Nanobody mutants against an Actinomycetes histidine kinase

The target is a histidine kinase from Actinomycetes, possibly a single domain of it: MLTDRGLDAALSALSARCTVPVDVEVDLPARPAAAIEGIAYFTVSELLQNISKHSGARRASVDVWKVEGRLMLQVFDDGRGGADASAGSGLAGLGERLDAVDGILVVESPVGGPTVVTAELPWRG

The starting nanobody, numbered sequentially like the target, is: QVQLVESGGGLVQAGGSLRLSCAASGSDFITYLAGWYRQAPGKQRELVATISRDGTAYYADSVKGRFTISRDNAKNTVYLQMNSLKPEDTAVYYCRHKTLEDGELGIYWGQGTQVTVSS

The two are predicted to dock like this:
């Protein structure tokens, strides 16, 4: 079934909708809590949508892994940069969603690129 | 284009040590993120360790305290020091680099180097 593969299958499907090539690497020993899995999926969906619409990127990558009871994800694009998480932005909304579950969103986006967004979520919620 | 060459694998007794190297070569690139992954027969590839350009490292729980990832940016080389090796560490080890080449993202995997830990 589609749900048997978890985030790997789901993020690969999301990447196929992106207007630029996306490399997806999911390295998880098990599935995180369902709520955390849903937030991770939503976060990548929003970031890939931003890449498609705004970045000017030629390529992107998505990495998901586990460290010491935390789920880590990173979305990297080689676009024009200059993104920020200021109020009213889509990145601000993602930050608020992650904060609600004691997650952290870090955005590195110098003018001229690249943009690297890193999210850290608790494994259990 | 960037080319990765892994070395340092081999056969070692349990409790022993090995040091893997992954040299990246090419023109006008920087490595932004690098890492080591491994795949044992019949298993999915798994993350072992990653290291960012500033030296920040992350480790899989199964290797933390035993393995150390490092990088030499001048040589474009990433290392994995593997101590206190166990038979469960037996796998093909792959390095992975994410680069910027004239502002464009490149993603490269090495060919793999075999590590075999005998009991």
């Amino acid at each position: 079934m589609l749900t048997d593969r978890g985030l790997d299958a789901a993020l690969s499907a999301l990447s196929a909708r992106c207007t630029v090539p996306v490399d997806v690497e999911v390295d998880l020993p098990a599935r995180p809590a369902a709520a955390i899995e849903g937030i991770a999926y939503f976060t990548v969906s929003e970031l890939l949508q931003n890449i498609s619409k705004h970045s000017g990127a030629r390529r992107a990558s998505v990495d998901v892994w586990k460290v010491e009871g935390r789920l880590m994800l990173q979305v990297f694009d080689d676009g024009r940069g200059g993104a920020d998480a200021s109020a009213g932005s889509g990145l601000a909304g993602l930050g608020e969603r992650l904060d609600a579950v004691d997650g952290i969103l870090v955005v590195e986006s110098p003018v001229g690129g690249p943009t690297v967004v890193t999210a850290e979520l608790p494994w259990r919620g | 284009q960037v080319q990765l060459v892994e070395s340092g694998g081999g056969l070692v007794q349990a409790g022993g040590s090995l040091r893997l190297s992954c040299a990246a070569s090419g023109s006008d690139f920087i490595t932004y993120l690098a890492g080591w992954y491994r795949q044992a027969p019949g298993k999915q590839r798994e993350l072992v360790a990653t290291i960012s350009r500033d030296g920040t490292a992350y480790y899989a729980d199964s290797v933390k305290g035993r393995f150390t990832i490092s990088r030499d940016n001048a040589k474009n080389t990433v290392y994995l020091q593997m101590n206190s090796l166990k038979p469960e560490d037996t796998a093909v080890y792959y390095c992975r680099h994410k680069t910027l080449e004239d502002g464009e993202l490149g993603i490269y995997w090495g060919q793999g180097t075999q590590v075999t830990v005998s009991s």

All structures and effects here are computed predictions, and none has been tested experimentally.

K98Q versus the parent (the best design so far, here the starting one) gives the parent a large predicted advantage. In the binder's CDR3, Lys98 hydrogen-bonds to target Ser61 and forms a salt bridge with target Asp63. Glutamine is shorter and neutral, so the lost charge pairing may be why the mutant has no reliable docked structure.

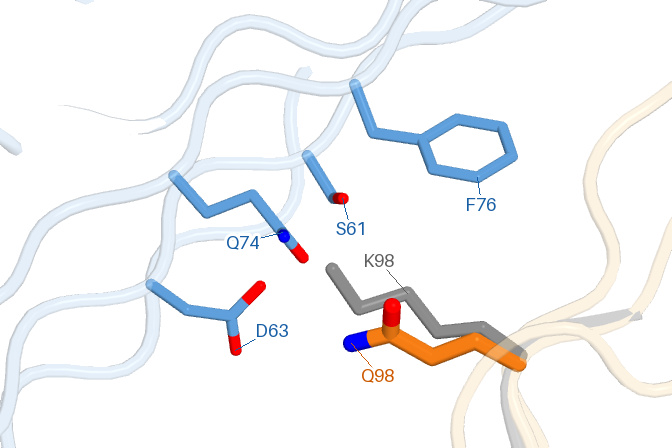
K98Q overlaid on the parent's pose near target Ser61 and Asp63, with the old side chain gray, the new one orange and target residues blue. Here and below, any dashes link polar atoms that lie close in one sampled model; a bond that most other predictions lack is treated as absent in the text.

Modeling suggests that Y32S/Y58F/G106A costs the binder much of its affinity. In the parent, Tyr32 of CDR1 lies against target Phe76, Pro114 and Val116, Tyr58 of CDR2 covers target Trp65, Val67 and Met72, and Gly106 of CDR3 grazes target Arg59. The mutant has no dependable pose. Serine gives up a whole ring, but the three effects cannot be separated.

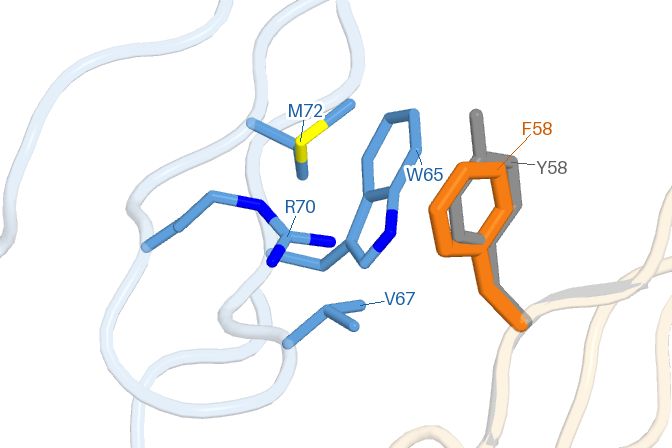
Y58F overlaid on the parent's pose near target Trp65, Val67 and Met72.

After L105Y, predicted affinity is much lower. The binder's Leu105, in CDR3, nestles among target Arg59, Ala60, Phe76 and Asp78, while its backbone hydrogen-bonds to Arg59 and Asp78. Tyrosine may be too bulky for this niche, and no convincing complex emerges.

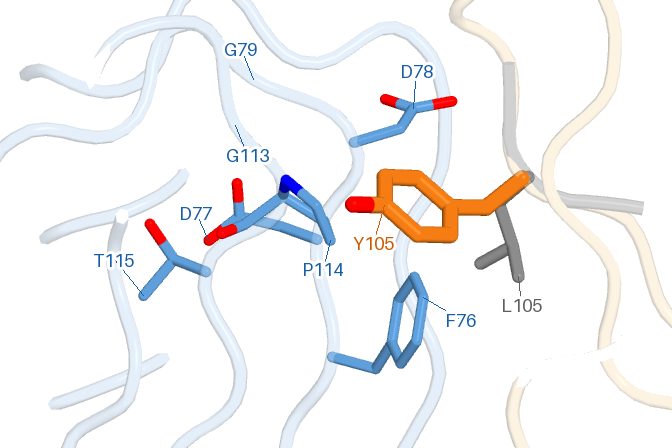
L105Y overlaid on the parent's pose near target Phe76, Asp78 and Pro114.

L105F on the binder sends predicted binding far down too. The placement is again unreliable, so tyrosine's hydroxyl is unlikely to be the whole problem. A rigid ring seems a poor substitute for leucine.

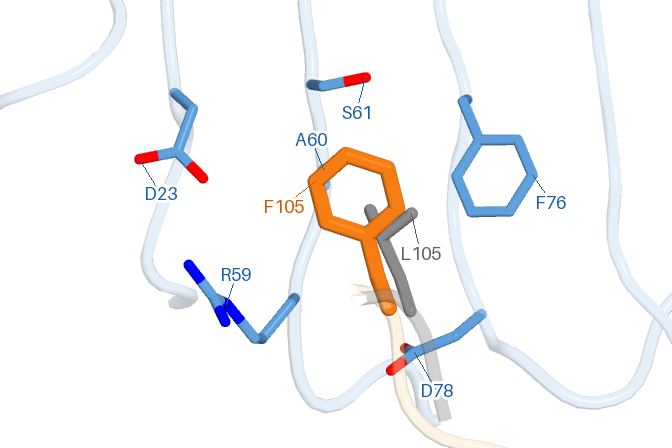
L105F with target Arg59, Ala60, Phe76 and Asp78.

T99V versus the parent gives the mutant the predicted advantage, and it becomes the new parent. Neither side chain at this CDR3 position touches the target consistently. Elsewhere, binder Lys98 gains a hydrogen bond to target Gln74, while binder Tyr32 leaves target Val116 and binder Asp61 loses its hydrogen bond to the backbone of target Glu68. These exchanges do not clearly explain the gain; swapping a hydroxyl for a methyl may help shape the loop.

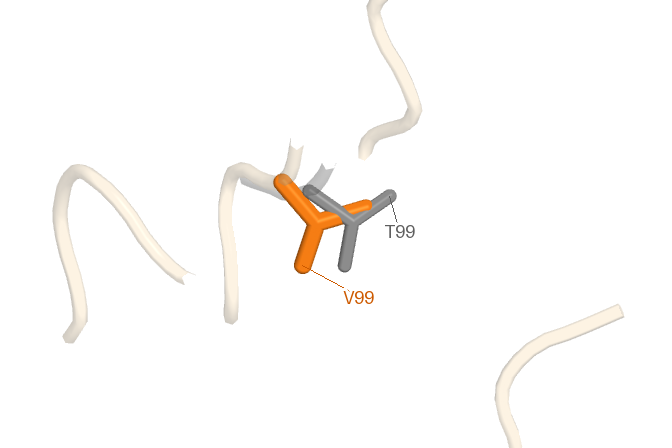
T99V, with no target residue close enough to draw.

Upon I107R, the modeled binder loses affinity heavily. Its Ile107, in CDR3, rests against target Asp23. Arginine could in principle pair with that acid, yet the mutant fails to dock convincingly, perhaps because the long side chain does not fit.

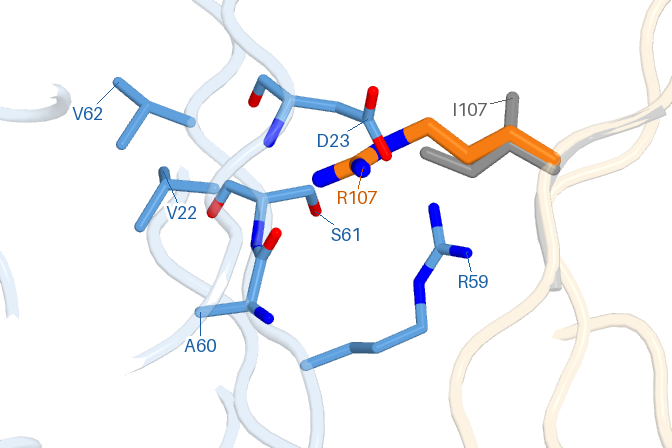
I107R overlaid on the parent's pose near target Asp23, Arg59 and Ser61.

After Y32L, affinity is predicted to be lower. Leucine still reaches target Phe76 and Pro114, and binder Leu33 now meets Phe76. However, binder Leu100 and Leu105 both lose Phe76, and binder Lys98 loses its bond to target Gln74. The tyrosine ring may help organize its neighbors around this hydrophobic patch.

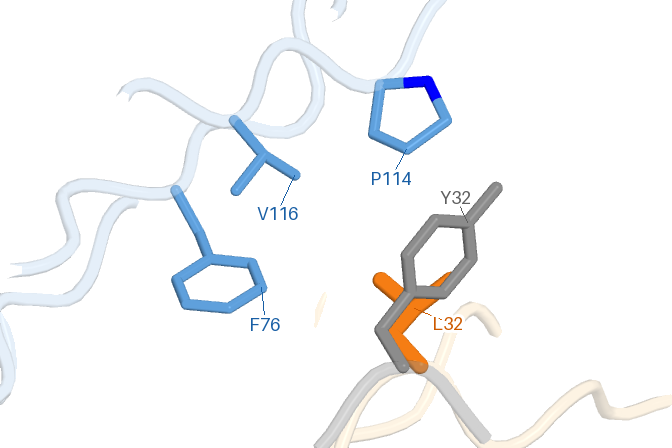
Y32L with target Phe76, Pro114 and Val116.

L105V puts predicted binding far below the parent's. Binder Leu105, which now also touches target Ser61, gives way to a shorter side chain, and no trustworthy pose results. Smaller works no better than larger, suggesting that the niche selects for shape.

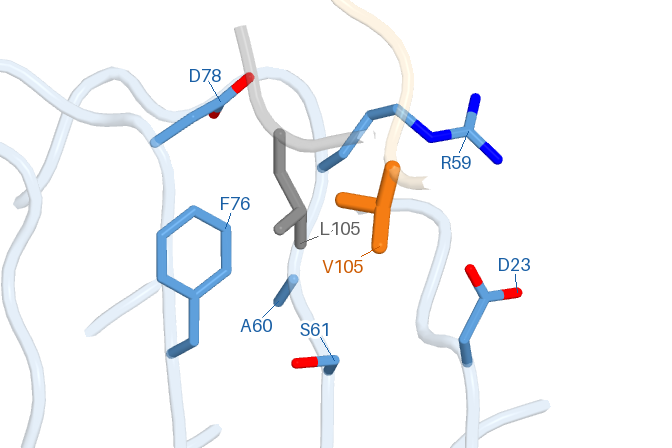
L105V with target Arg59, Ala60, Ser61, Phe76 and Asp78.

L33F versus the parent comes out in the mutant's favor in the prediction, and the mutation is kept. In the binder's CDR1, leucine skims target Asp63 and Gln74, and phenylalanine skims only Gln74. The contacts do not explain the gain, though the ring might fill space between the binder's loops.

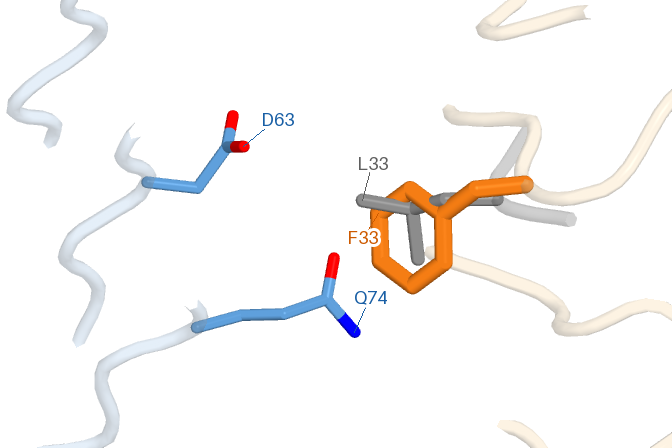
L33F with target Asp63 and Gln74.

Modeling suggests a steep loss of affinity upon L105I. Isoleucine keeps the contacts with target Arg59, Ala60, Phe76 and Asp78, including the backbone hydrogen bond to Asp78. It also reaches target Asp77, and binder Lys98 meets Phe76. Nothing in these contacts accounts for the loss, but branching closer to the backbone may strain the fit.

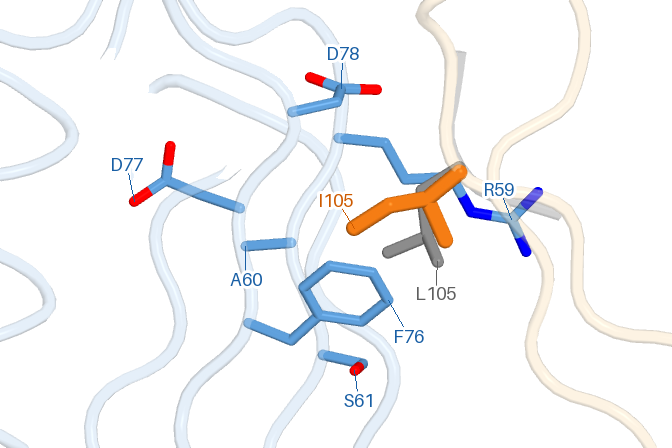
L105I with target Arg59, Ala60, Phe76, Asp77 and Asp78.

After I107L, expected affinity is far lower. Leucine keeps target Asp23 and adds Arg59 and Ser61, while the binder's framework Trp109 loses target Glu25. As with arginine, a differently shaped side chain may disturb the base of CDR3, and extra contacts do not compensate.

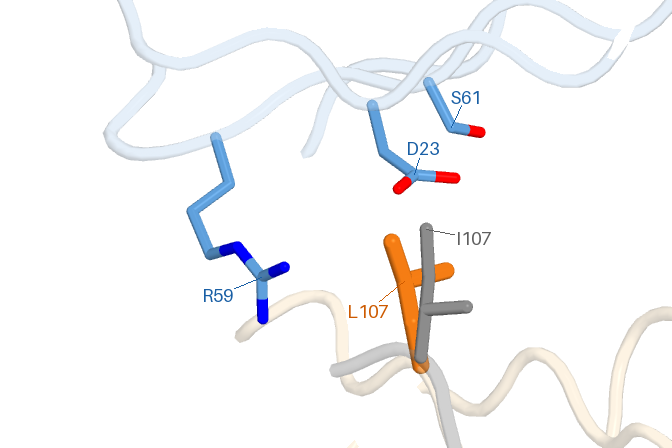
I107L with target Asp23, Arg59 and Ser61.

With Y32F/K98R/E104D on the binder, predicted binding is sharply down. The mutations remove the hydroxyl of Tyr32, enlarge the Lys98 side chain that engages target Ser61, Asp63 and Gln74, and shorten CDR3's Glu104, which pairs with target Arg58. Every charge is conserved, yet no credible pose remains. Geometry probably matters, though no one mutation can be blamed.

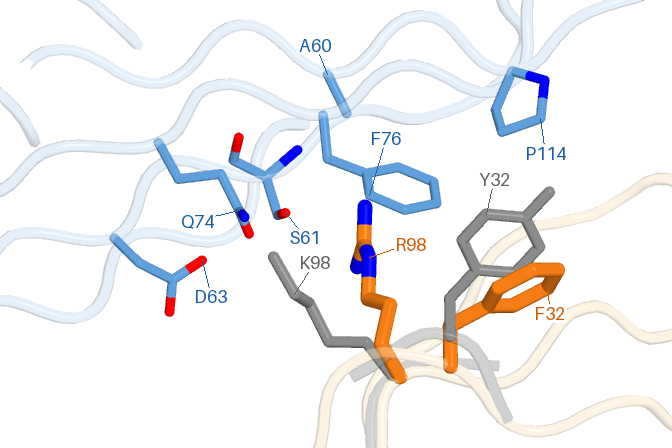
K98R and Y32F overlaid on the parent's pose near target Ser61, Asp63, Gln74, Phe76 and Pro114.

R96N versus the parent leaves the parent far ahead in predicted binding. The binder's Arg96, in CDR3, forms salt bridges with target Asp23 and Asp63 and lies against Glu25, whereas asparagine makes no lasting contact. Binder Lys98 trades target Gln74 for Phe76, binder Ile107 gains target Arg59, and binder Trp109 loses target Glu25. This acidic patch appears to need a long, positive partner.

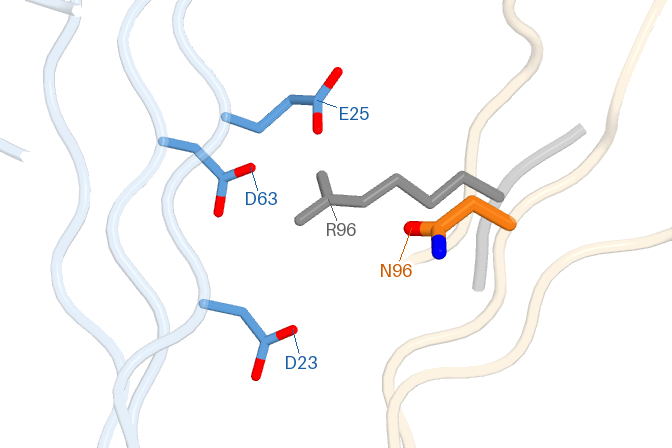
R96N with target Asp23, Glu25 and Asp63.

Upon Y59F/L105W/I107V, the binder is modeled to lose much of its affinity. Its Tyr59, in CDR2, has no stable target contact, while Leu105 and Ile107 have both been sensitive to replacement. The mutant has no reliable pose. Tryptophan in the leucine niche is a plausible cause, but it is not isolated.

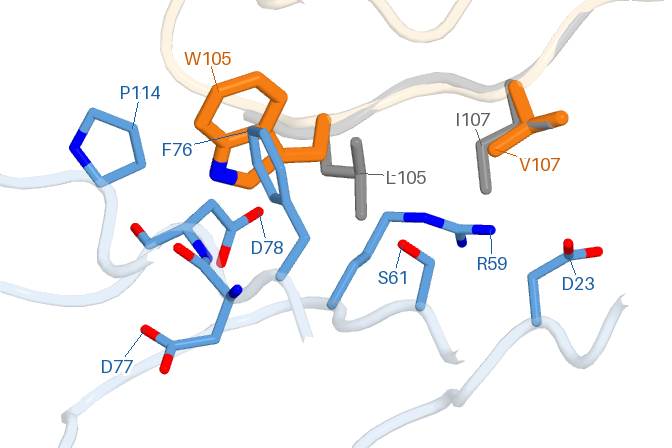
L105W and I107V overlaid on the parent's pose near target Asp23, Arg59, Phe76 and Asp78.

After D102E, predicted affinity is about the same, and the parent stays. The binder's Asp102, in CDR3, makes no persistent contact, and the longer glutamate only brushes target Arg58, apparently too lightly to matter.

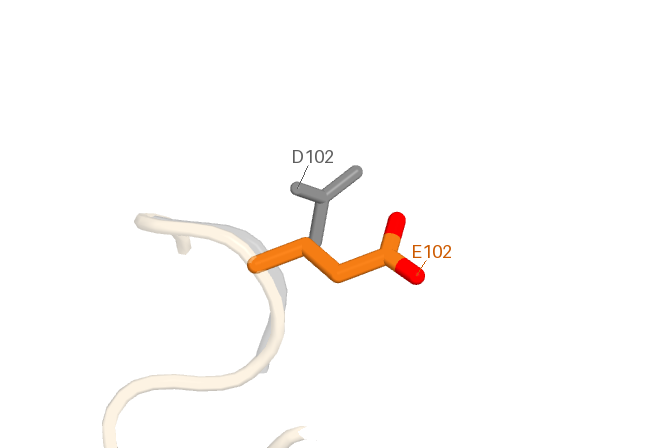
D102E, with no target residue close enough to draw.

With Y58W/L100I/E104Y, predicted binding is up, and all three mutations carry forward. Binder Trp58 offers a broader ring to the same hydrophobic target residues, Trp65, Val67 and Met72. Ile100 in CDR3 keeps leucine's hold on target Phe76 and Pro114. Binder Tyr104 lies against target Arg58 and hydrogen-bonds to it, replacing a salt bridge there and a contact with target Arg59. The binder's Thr50, Lys98 and Ile107 gain target Trp65, Phe76 and Arg59 respectively, while its Arg96 loses the salt bridge to target Asp23. Better packing may outweigh the lost charge pairs, but the credit belongs to the set.

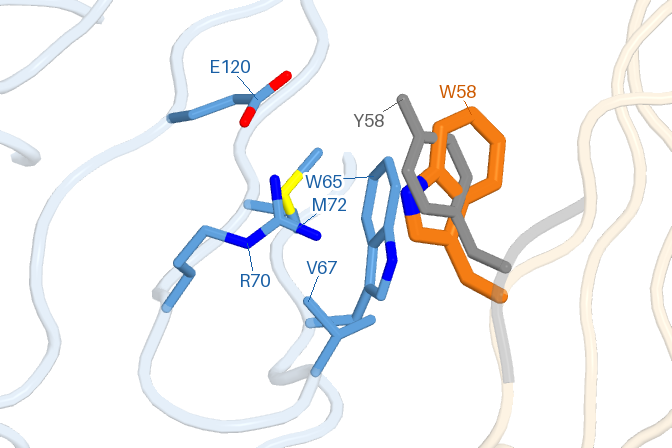
Y58W with target Trp65, Val67 and Met72.

Y32R/R96S/Y104N versus the parent gives the parent a wide predicted lead. The binder docks differently, with its Arg32 pairing with target Asp27 and touching Trp65, in place of the tyrosine's contacts with Phe76 and Pro114. Binder Ser96 and Asn104 hold no consistent contact. Removing several anchors together probably undoes the original arrangement.

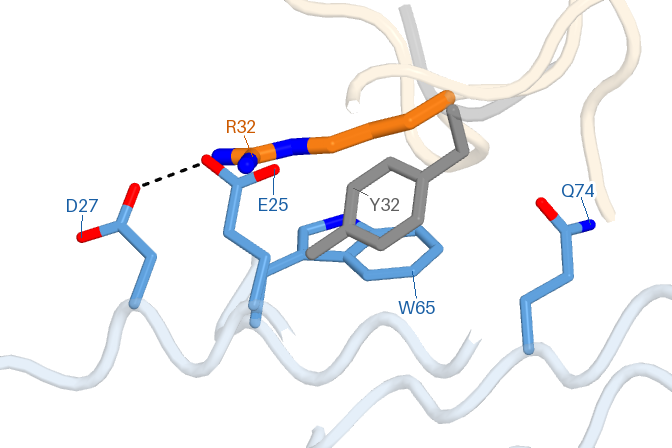
Y32R near target Asp27 and Trp65, with the parent overlaid on the mutant's pose.

Modeling suggests that Y32L, made on the current parent, causes a large loss of affinity. Leucine previously kept contact with target Phe76 and Pro114, but here no dependable complex forms. The mutations adopted since then do not appear to make the tyrosine dispensable.

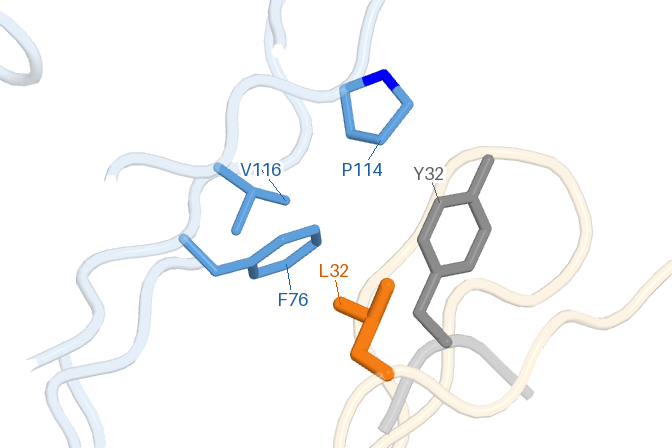
Y32L with target Phe76, Pro114 and Val116.

The best design carries L33F/Y58W/T99V/L100I/E104Y. It has a confidently modeled interface and is predicted to bind far better than the start: QVQLVESGGGLVQAGGSLRLSCAASGSDFITYFAGWYRQAPGKQRELVATISRDGTAWYADSVKGRFTISRDNAKNTVYLQMNSLKPEDTAVYYCRHKVIEDGYLGIYWGQGTQVTVSS

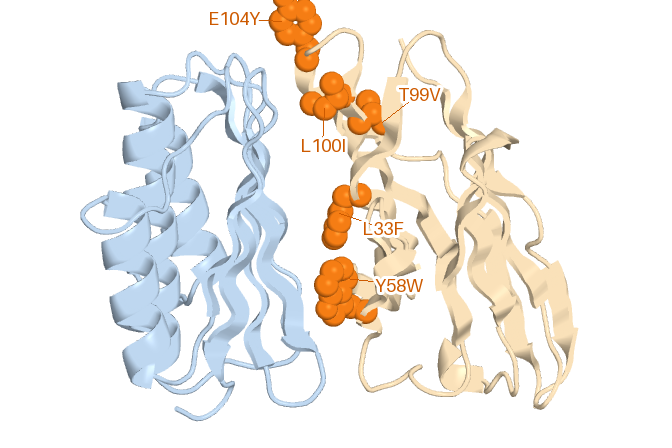
The final complex, with the target pale blue, the binder pale orange and the side chains that differ from the start as orange spheres.

The predictions favor a binder that meets the acidic residues on the target's strands with long, positive side chains: Arg96 at target Glu25 and Asp63, and Lys98 at target Asp63, Ser61 and Gln74. They also favor covering the exposed hydrophobic residues, with binder Tyr32 and Ile100 on target Phe76 and Pro114, and an aromatic ring at binder position 58 on target Trp65, Val67 and Met72. Binder position 105 prefers leucine to everything else tried, and position 107 prefers isoleucine. Binder Phe33 and Val99 help, perhaps indirectly, while Trp58, Ile100 and Tyr104 (at target Arg58) are supported only as a group.

The binder's framework, never varied here, completes the interface. Its Tyr37 and Leu47 lie across target Glu25, Asp27 and Trp65, and its Arg45, Asp61 and Lys64 pair with target Glu25, Lys66 and Glu68 respectively. The predictions argue against neutralizing binder positions 96 or 98, removing the ring at 32, or reshaping 105 or 107, even with a swap that looks conservative or adds contacts.